Target, a metal-binding protein from Haloferacaceae: MKKNELVHYHALLKQVSTDFVERGIVTREEFAEYEELGISPVALRASRDQHEEAVLLLSEILSVAAGREAEERASEEPTAGESPSTDEHALTTW

Starting binder, a nanobody of 113 residues: DVQLQASGGGSVQAGGSLRLSCVASQNLSIFRVVGWYRQVPGSQRERVALILGGILLYAGSVEGRFTISRDNAKNSIYLQMNNLKPEDSAVYYCRAIRGKIYWGQGTQVTVSS

Folding the sequences together gives this model.
């Protein structure tokens, strides 16, 4: 993937991840791991490989968040109108 | 490129324990993201446990029973699996991410009731 494409994905994924932090879907602790890279999508001096590293890390953070949402839906989904629901999982898991 | 070699699978009765190991061919310390996945035939691989930088994350179905750890000096990633259930039966894969995704070959875990 070329650097300019990676820069676009990096910016998009950071924006989505930031919104998910505000909404409680991604934890502040998880996003801090991304912030520790110290790579901004607008940093013109960052290399292609640095942007790729950021994209992969944000993708993993978002994939973990998607997995939590899927587990929550499976726990809450009624079978014939009943479900032993939302209290089955801890917010500190996925 | 790095190669990952998973081992430690086997057959146990429900309530038993197993410890999986994954050895990296090169310096493991450069990998911010390492983890364990599992797959039942006919299904997609699912995340079981993850080390993401300094945080440990678990699937809800294994939390409290499984522990992921790493030993960078031994280039190794571990999964301690306690109180095993038949639902834990799967092929287990280790994974590491740096610049691209690296997969280990699977190790079979079979838990009988």
């Amino acid at each position: 993937m070329k650097k300019n494409e990676l820069v676009h994905y990096h910016a998009l994924l950071k924006q989505v991840s930031t919104d998910f932090v505000e909404r409680g879907i991604v934890t502040r602790e998880e996003f801090a791991e991304y912030e520790e890279l110290g790579i901004s999508p607008v940093a013109l001096r960052a290399s292609r490989d640095q942007h790729e590293e950021a994209v992969l890390l944000l993708s993993e953070i978002l994939s973990v968040a998607a997995g939590r949402e899927a587990e929550e839906r499976a726990s809450e989904e009624p079978t014939a109108g009943e479900s032993p629901s939302t209290d089955e999982h801890a917010l500190t898991t996925w | 490129d790095v190669q990952l070699q998973a081992s430690g699978g086997g057959s146990v009765q429900a309530g038993g324990s197993l410890r999986l190991s994954c050895v990296a061919s090169q310096n493991l310390s450069i990998f911010r993201v390492v983890g364990w996945y599992r797959q039942v035939p006919g299904s997609q691989r699912e995340r079981v446990a993850l080390i993401l930088g300094g945080i440990l994350l678990y699937a809800g179905s294994v939390e409290g029973r499984f522990t992921i750890s790493r030993d960078n000096a031994k280039n190794s990633i571990y999964l301690q699996m306690n109180n095993l259930k038949p639902e834990d039966s799967a092929v287990y894969y280790c994974r590491a991410i740096r610049g691209k995704i690296y997969w280990g070959q699977g190790t079979q875990v079979t838990v009988s009731s």

The site is a helical, strongly acidic surface, where the target's Glu30, Glu33, Glu53 and Glu60 lie among its nonpolar Leu56, Leu57, Ile61 and Val64. Nothing here has been assayed: every structure and every effect on binding is a model's prediction. Numbering runs sequentially along each chain, with no antibody scheme. Substitutions are always in the binder, and the starting nanobody is the first lead.

Q: In CDR2, Gly53 grazes the target's Glu33 and Gly54 makes a backbone hydrogen bond to it. If the current lead acquired G53H/G54S, which way would binding move?

A: Steeply downward, the model predicts, and the mutant has no reliable placement. Glycine allows close approaches and unusual backbone angles, which this turn may need, though the two substitutions cannot be judged separately here.

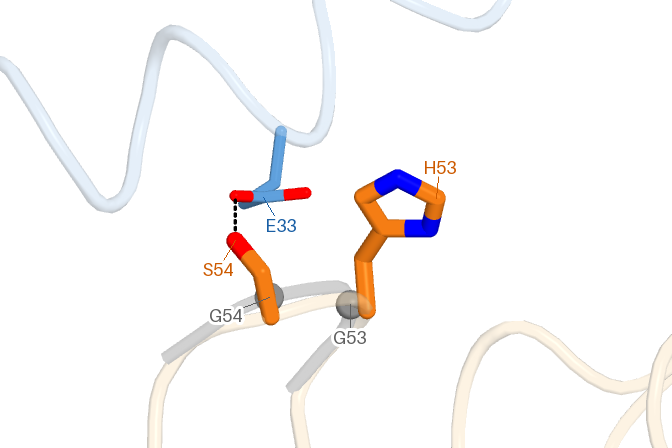
G53H/G54S beside the target's Glu33, with old side chains gray, new ones orange and target residues blue. The close-ups each come from a single predicted structure, whose polar contacts are dashed; the text counts only contacts that most of the models share.

Q: Leu52 in CDR2 rests against the target's Glu33, Leu57 and Ile61. Where does the L52H mutant land relative to the current lead?

A: Far below it in predicted binding, with no convincing complex. A flat, polar ring is probably a poor replacement for leucine in this largely greasy spot.

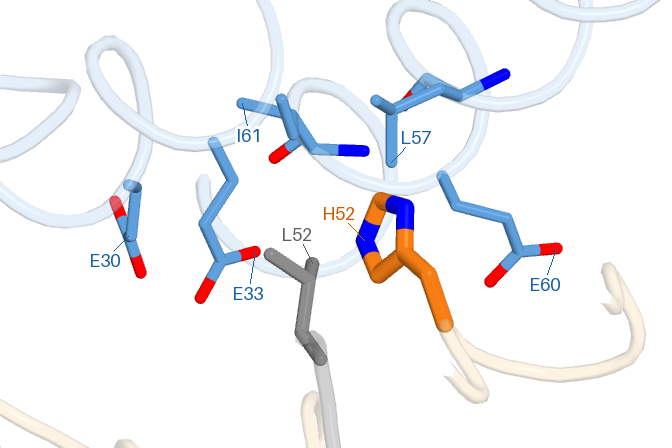
L52H among the target's Glu33, Leu57 and Ile61.

Q: Val33 in CDR1 lies against the target's Glu60, and Gly54 bonds to its Glu33. Does V33L/G54A retain, exceed or fall short of the current lead's binding?

A: It is predicted to fall short. Leu33 adds contact with the target's Leu57, and Ala54 keeps the backbone bond. However, the binder's Leu52 trades the target's Leu57 for Glu30, Ile55 leaves Glu33, and Gly60 loses its backbone bond to Glu71. Added bulk at either position may unsettle the neighbors.

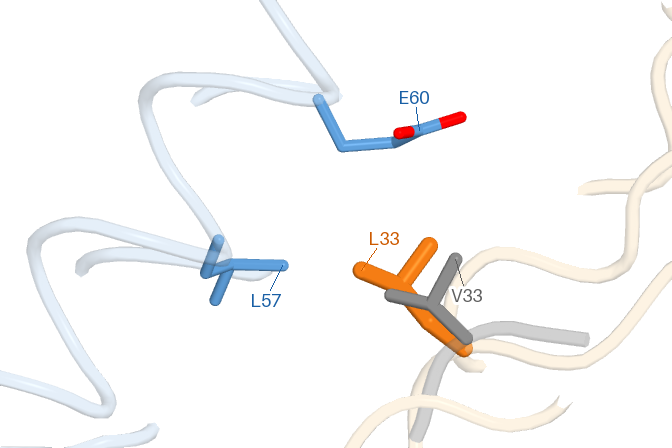
V33L with the target's Leu57 and Glu60.

Q: Gly53 skims the target's Glu33, while Gly99 in CDR3 skims its Glu52, Glu53 and Leu56. A basic question, but what does G53P/G99N do to affinity?

A: It sharply reduces predicted affinity, leaving the binding mode unresolved. Proline restricts the backbone and could distort the CDR2 turn, although Asn99 may also contribute.

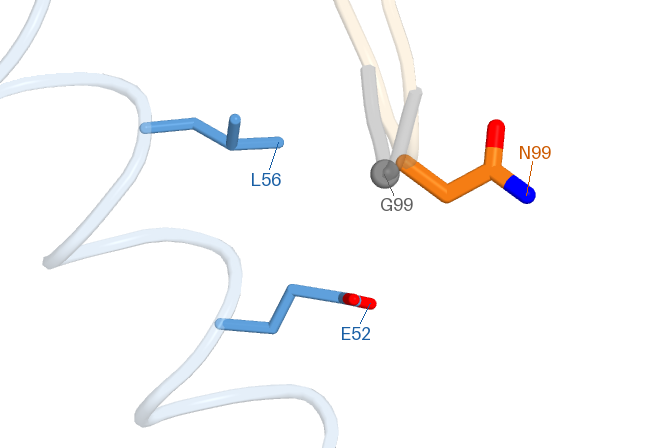
G99N near the target's Glu52 and Leu56, with the mutant laid onto the earlier pose.

Q: Leu50 in CDR2 contacts the target's Glu60 and Trp94, and Gly53 just reaches its Glu33. Suppose the current lead takes on L50R/G53S: which way does binding go?

A: Far downward, by prediction, and no dependable pose emerges. Arginine might seem suited to an acidic surface, but it may be too long for this space. Losing Gly53 could equally be responsible.

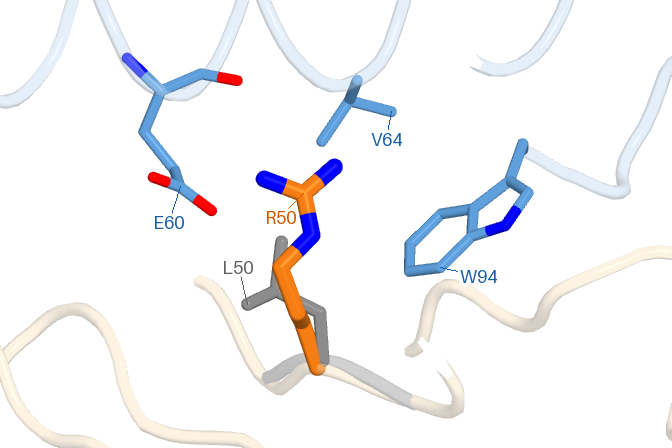
L50R near the target's Glu60, Val64 and Trp94, with the mutant laid onto the earlier pose.

Q: Ile55 in CDR2 lies along the target's Glu29, Glu30 and Glu33, and Arg98 in CDR3 brushes its Glu53. Where does I55T/R98S land against the current lead?

A: Below it, as modelled. Thr55 hydrogen-bonds to Glu30 but gives up the other glutamates, and Ser98 makes no lasting contact. The binder shifts: Leu52 moves from the target's Leu57 to Glu30, Ile97 reaches Glu60, and Leu50 leaves Glu60 and Trp94. The new bond apparently cannot offset the lost packing, the lost positive charge, or both.

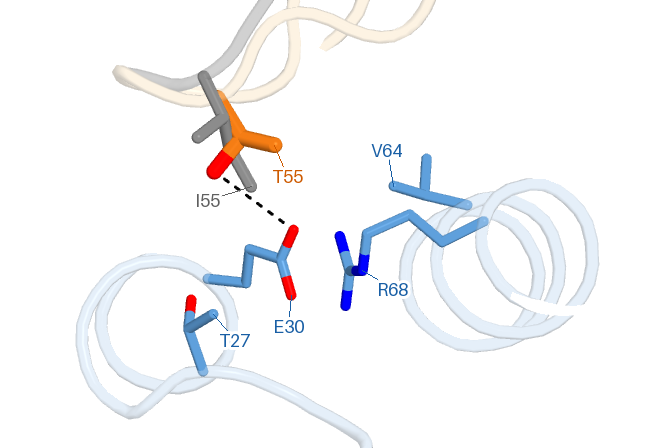
I55T near the target's Thr27 and Glu30, with the old binder laid onto the new pose.

Q: Ile55, again, covers the target's Glu29, Glu30 and Glu33. Does I55W retain, exceed or fall short of the current lead's binding?

A: It falls far short in the prediction and cannot be placed with confidence. Isoleucine can nestle against the carbon stems of glutamates, whereas a broad, rigid indole is probably too large.

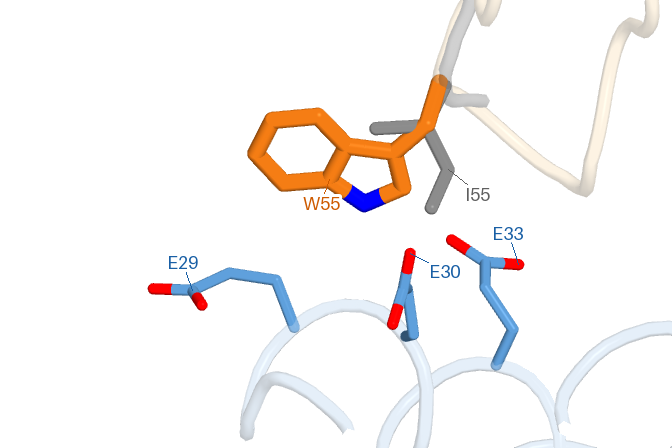
I55W beside the target's Glu29, Glu30 and Glu33.

Q: Leu50 touches the target's Glu60 and Trp94, and Tyr58 in CDR2 shares a backbone hydrogen bond with that tryptophan. What does L50F/Y58L do to affinity?

A: It greatly reduces computed affinity, with no clear docking arrangement. Phenylalanine may crowd the interface, or removing Tyr58 may disturb the nanobody's own packing.

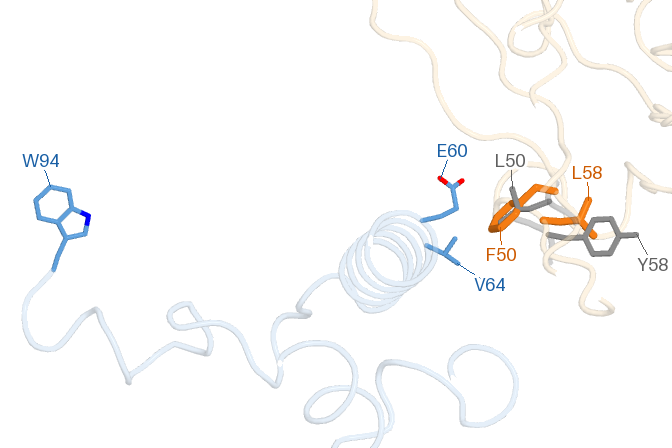
L50F/Y58L with the target's Glu60, Val64 and Trp94.

Q: Arg98 makes only glancing contact with the target's Glu53. If the current lead gained R98K, which way would binding move?

A: Probably nowhere; the prediction stays about flat. Lys98 forms a salt bridge with Glu53, while the binder's Arg47, Leu50 and Leu57 lose contact with the target's Trp94. These changes may cancel, or neither may matter much. The lead keeps Arg98.

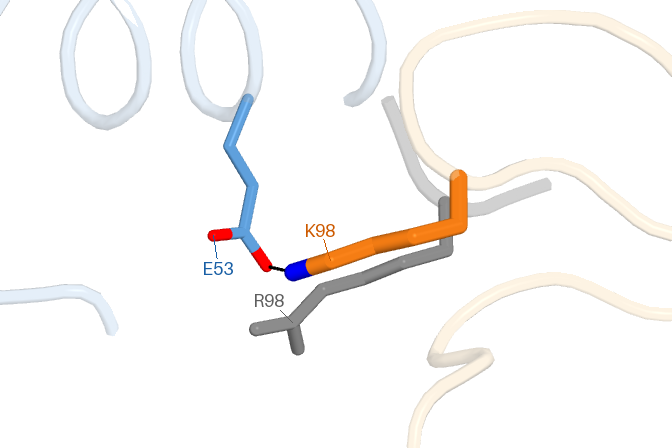
R98K beside the target's Glu53.

Q: Arg32 in CDR1 forms a salt bridge with the target's Glu33 and leans on its Leu37 and Leu57. Where does R32Y land relative to the current lead?

A: Far below it in modelled binding, without a trustworthy pose. Tyrosine is neutral and stiffer, so the likely cost is a flexible positive charge among the target's carboxylates.

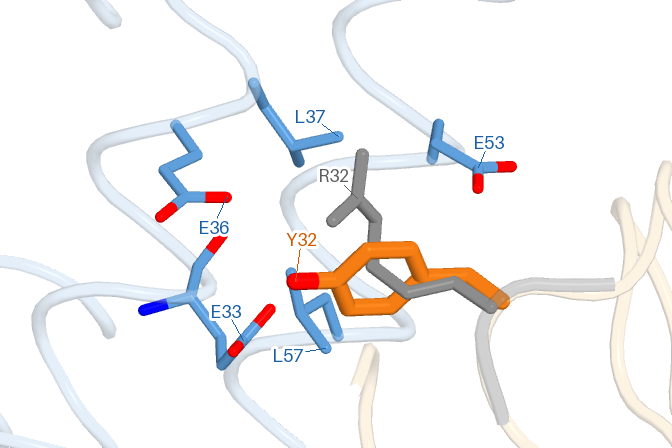
R32Y near the target's Glu33, Glu36, Leu37 and Leu57, with the mutant laid onto the earlier pose.

Q: The binder's Leu57, in CDR2, sits against the target's Val64 and Trp94. Does L57V retain, exceed or fall short of the current lead's binding?

A: It is predicted to exceed it, and this mutant becomes the current lead. Val57 keeps Val64 as the binder shifts and Ile97 reaches Glu60. The binder's Val57, Arg47 and Leu50 are now off Trp94, and Leu52 leaves the target's Leu57. The contacts alone do not explain the gain, though a shorter, β-branched side chain may let the binder settle better against the helices.

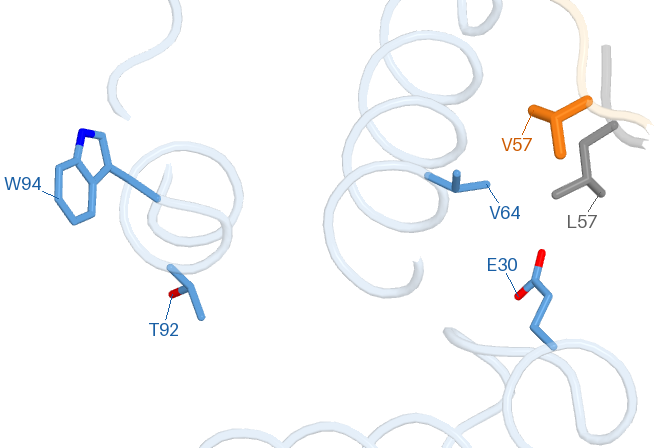
L57V with the target's Val64, Thr92 and Trp94.

Q: In the current lead, Leu50 only grazes the target's Glu60 and Val64, and Gly99 makes a backbone hydrogen bond to its Glu53. What, simply put, does L50V/G99Q do to affinity?

A: It raises predicted affinity, and both substitutions join L57V in the current lead. Val50 still only grazes Glu60, while Gln99 lies against Asp49 and Glu53. The framework's Arg47 gains a salt bridge to Glu60 and contact with Ser63, Arg98 settles against Glu53, and Ile97 leaves Glu60. Valine may make room for Arg47 while glutamine extends the interface, but neither can be credited alone.

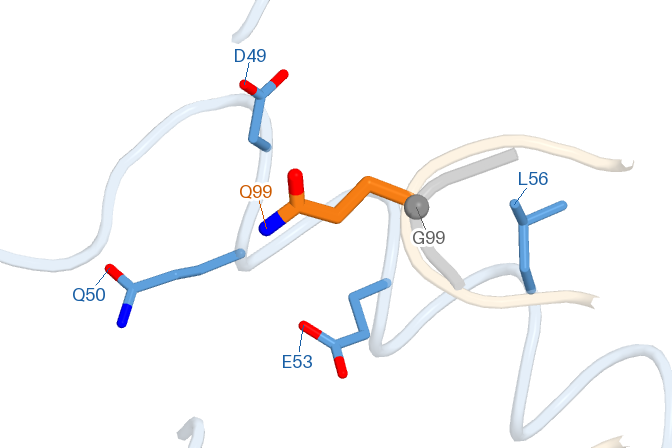
G99Q among the target's Asp49, Gln50, Glu53 and Leu56.

Q: Gly53 still sits at the edge of the target's Glu33. Were the current lead to acquire G53A, which way would binding move?

A: Steeply downward, most likely. Ala53 presses against Glu33, and the backbone hydrogen bond from Gly54 to that glutamate disappears. Even a methyl group seems to disrupt this turn, which fits the large predicted losses in the paired mutants carrying histidine, proline or serine here.

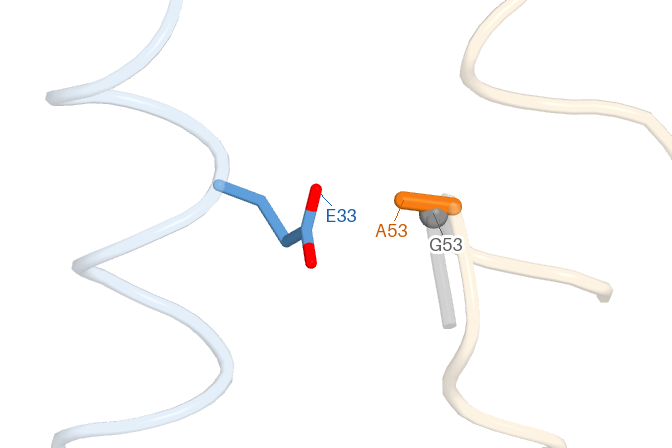
G53A beside the target's Glu33.

Q: Arg95 in CDR3 forms a salt bridge with the target's Glu60. Where does R95V land relative to the current lead?

A: About on par in predicted binding, although Val95 makes no persistent contact with the target. The bridge may be redundant because the binder's Tyr37 and Arg47 also engage Glu60. The lead keeps Arg95.

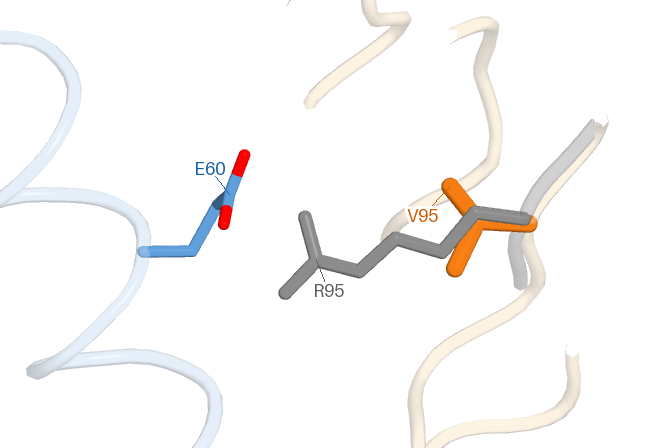
R95V near the target's Glu60.

Q: Leu52 now rests on the target's Glu33 and Ile61. Does L52A retain, exceed or fall short of the current lead's binding?

A: It falls far short, by prediction, and its position on the target is uncertain. Alanine probably leaves a hollow over Ile61. Together with L52H, this suggests that the position needs both bulk and nonpolar character.

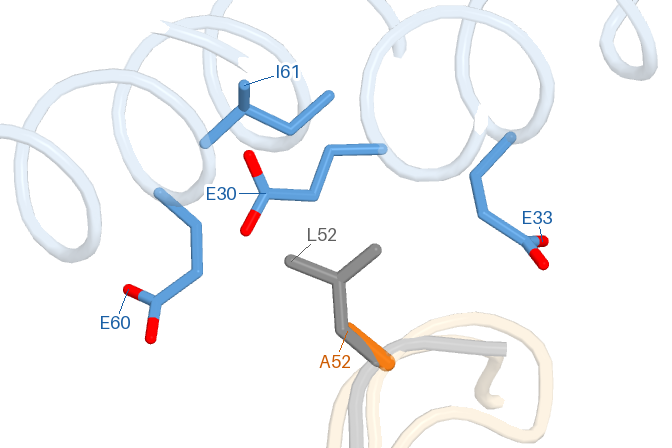
L52A near the target's Glu33 and Ile61, with the mutant laid onto the earlier pose.

Q: Gln99 lies against the target's Asp49 and Glu53. Forgive the plain question, but what does Q99R do to affinity?

A: It leaves predicted affinity about where it is. Arg99 keeps both contacts and adds a salt bridge to Glu53. The lead's Arg98 already pairs with that glutamate, so another charge may add little. Gln99 stays.

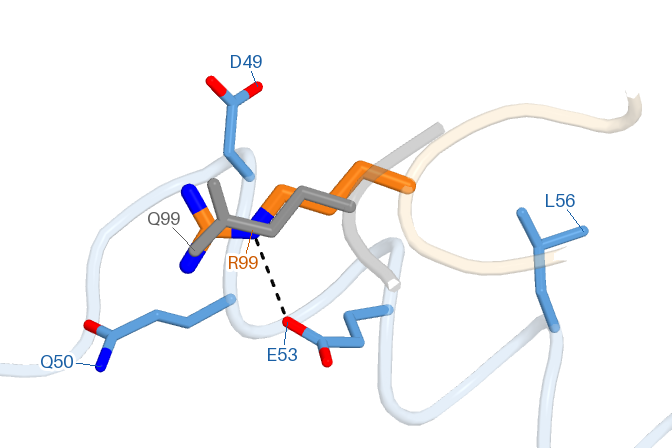
Q99R among the target's Asp49, Gln50, Glu53 and Leu56.

Q: Val50 lightly touches the target's Glu60. If the current lead picked up V50E, which way would binding move?

A: Far downward, the model expects, with no credible pose. A carboxylate beside Glu60 should be repelled and costly to shield from water. The earlier arginine and phenylalanine mutants, though each carries another substitution, also fit a preference for a modest nonpolar residue here.

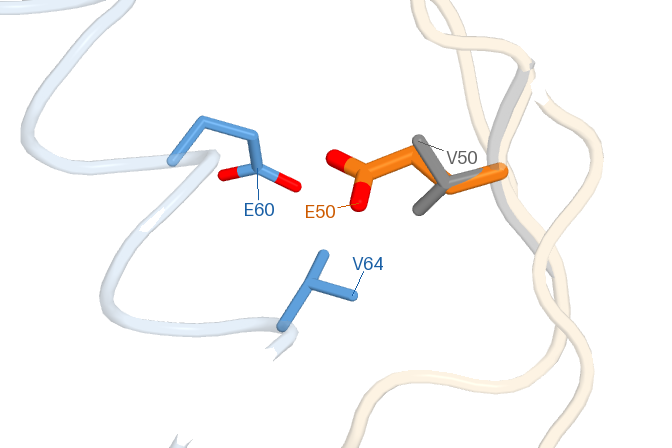
V50E near the target's Glu60 and Val64, with the mutant laid onto the earlier pose.

Q: Arg32 now forms salt bridges with the target's Glu33 and Glu36 and touches its Leu57. Where does R32K land relative to the current lead?

A: Roughly on par, as computed, so Arg32 stays. Lys32 preserves those interactions and also lies against Glu33 and Leu37. Set beside R32Y, this suggests that a flexible cation matters more than arginine itself.

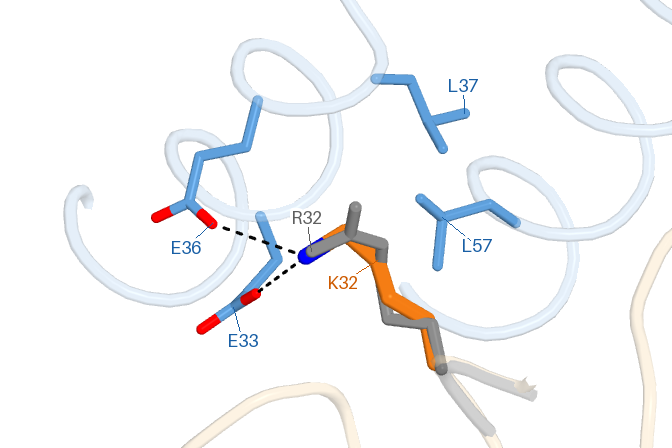
R32K among the target's Glu33, Glu36, Leu37 and Leu57.

The best design overall carries L50V/L57V/G99Q. It is predicted to bind far better than the starting nanobody, with a confidently modelled interface.

Final sequence: DVQLQASGGGSVQAGGSLRLSCVASQNLSIFRVVGWYRQVPGSQRERVAVILGGILVYAGSVEGRFTISRDNAKNSIYLQMNNLKPEDSAVYYCRAIRQKIYWGQGTQVTVSS

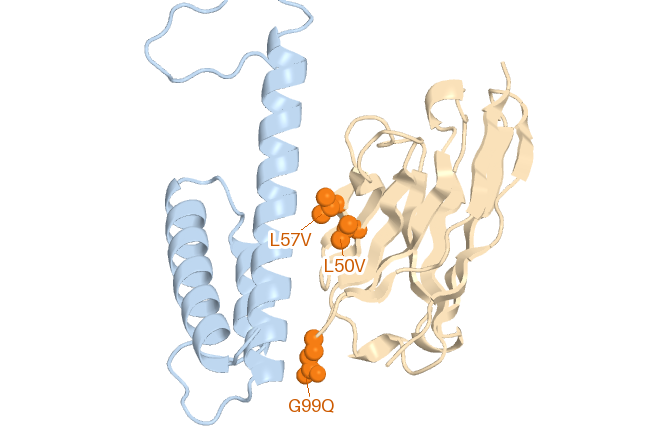
The final complex, with the target pale blue, the binder pale orange and the side chains that differ from the start as orange spheres.

Against this target, the predictions favor a snug CDR2 surrounded by side chains that complement the acidic helices. Leu52 covers the target's Ile61, the Gly53–Gly54 turn bonds to its Glu33, and Ile55 lies along its Glu29 and Glu30. Valine is preferred to leucine at binder position 57, against the target's Val64, and suits position 50, where it arrives together with Gln99. Packing against the target's Trp94 appears dispensable.

Binder position 32 calls for arginine or lysine facing the target's Glu33 and Glu36. The framework's Tyr37 and Arg47 hold the target's Glu60, while CDR3 places Ile97 and Ile101 on its Leu56, Arg98 by Glu53, and glutamine or arginine at 99 by Asp49. Salt bridges gained or lost at 95, 98 and 99 make little predicted difference.

The predictions argue against any side chain at binder position 53, a small or polar residue at 52, tyrosine at 32, tryptophan at 55 and a negative charge at 50. Less certainly, since the evidence comes from paired substitutions, they also discourage bulk at 50 and replacing Gly54.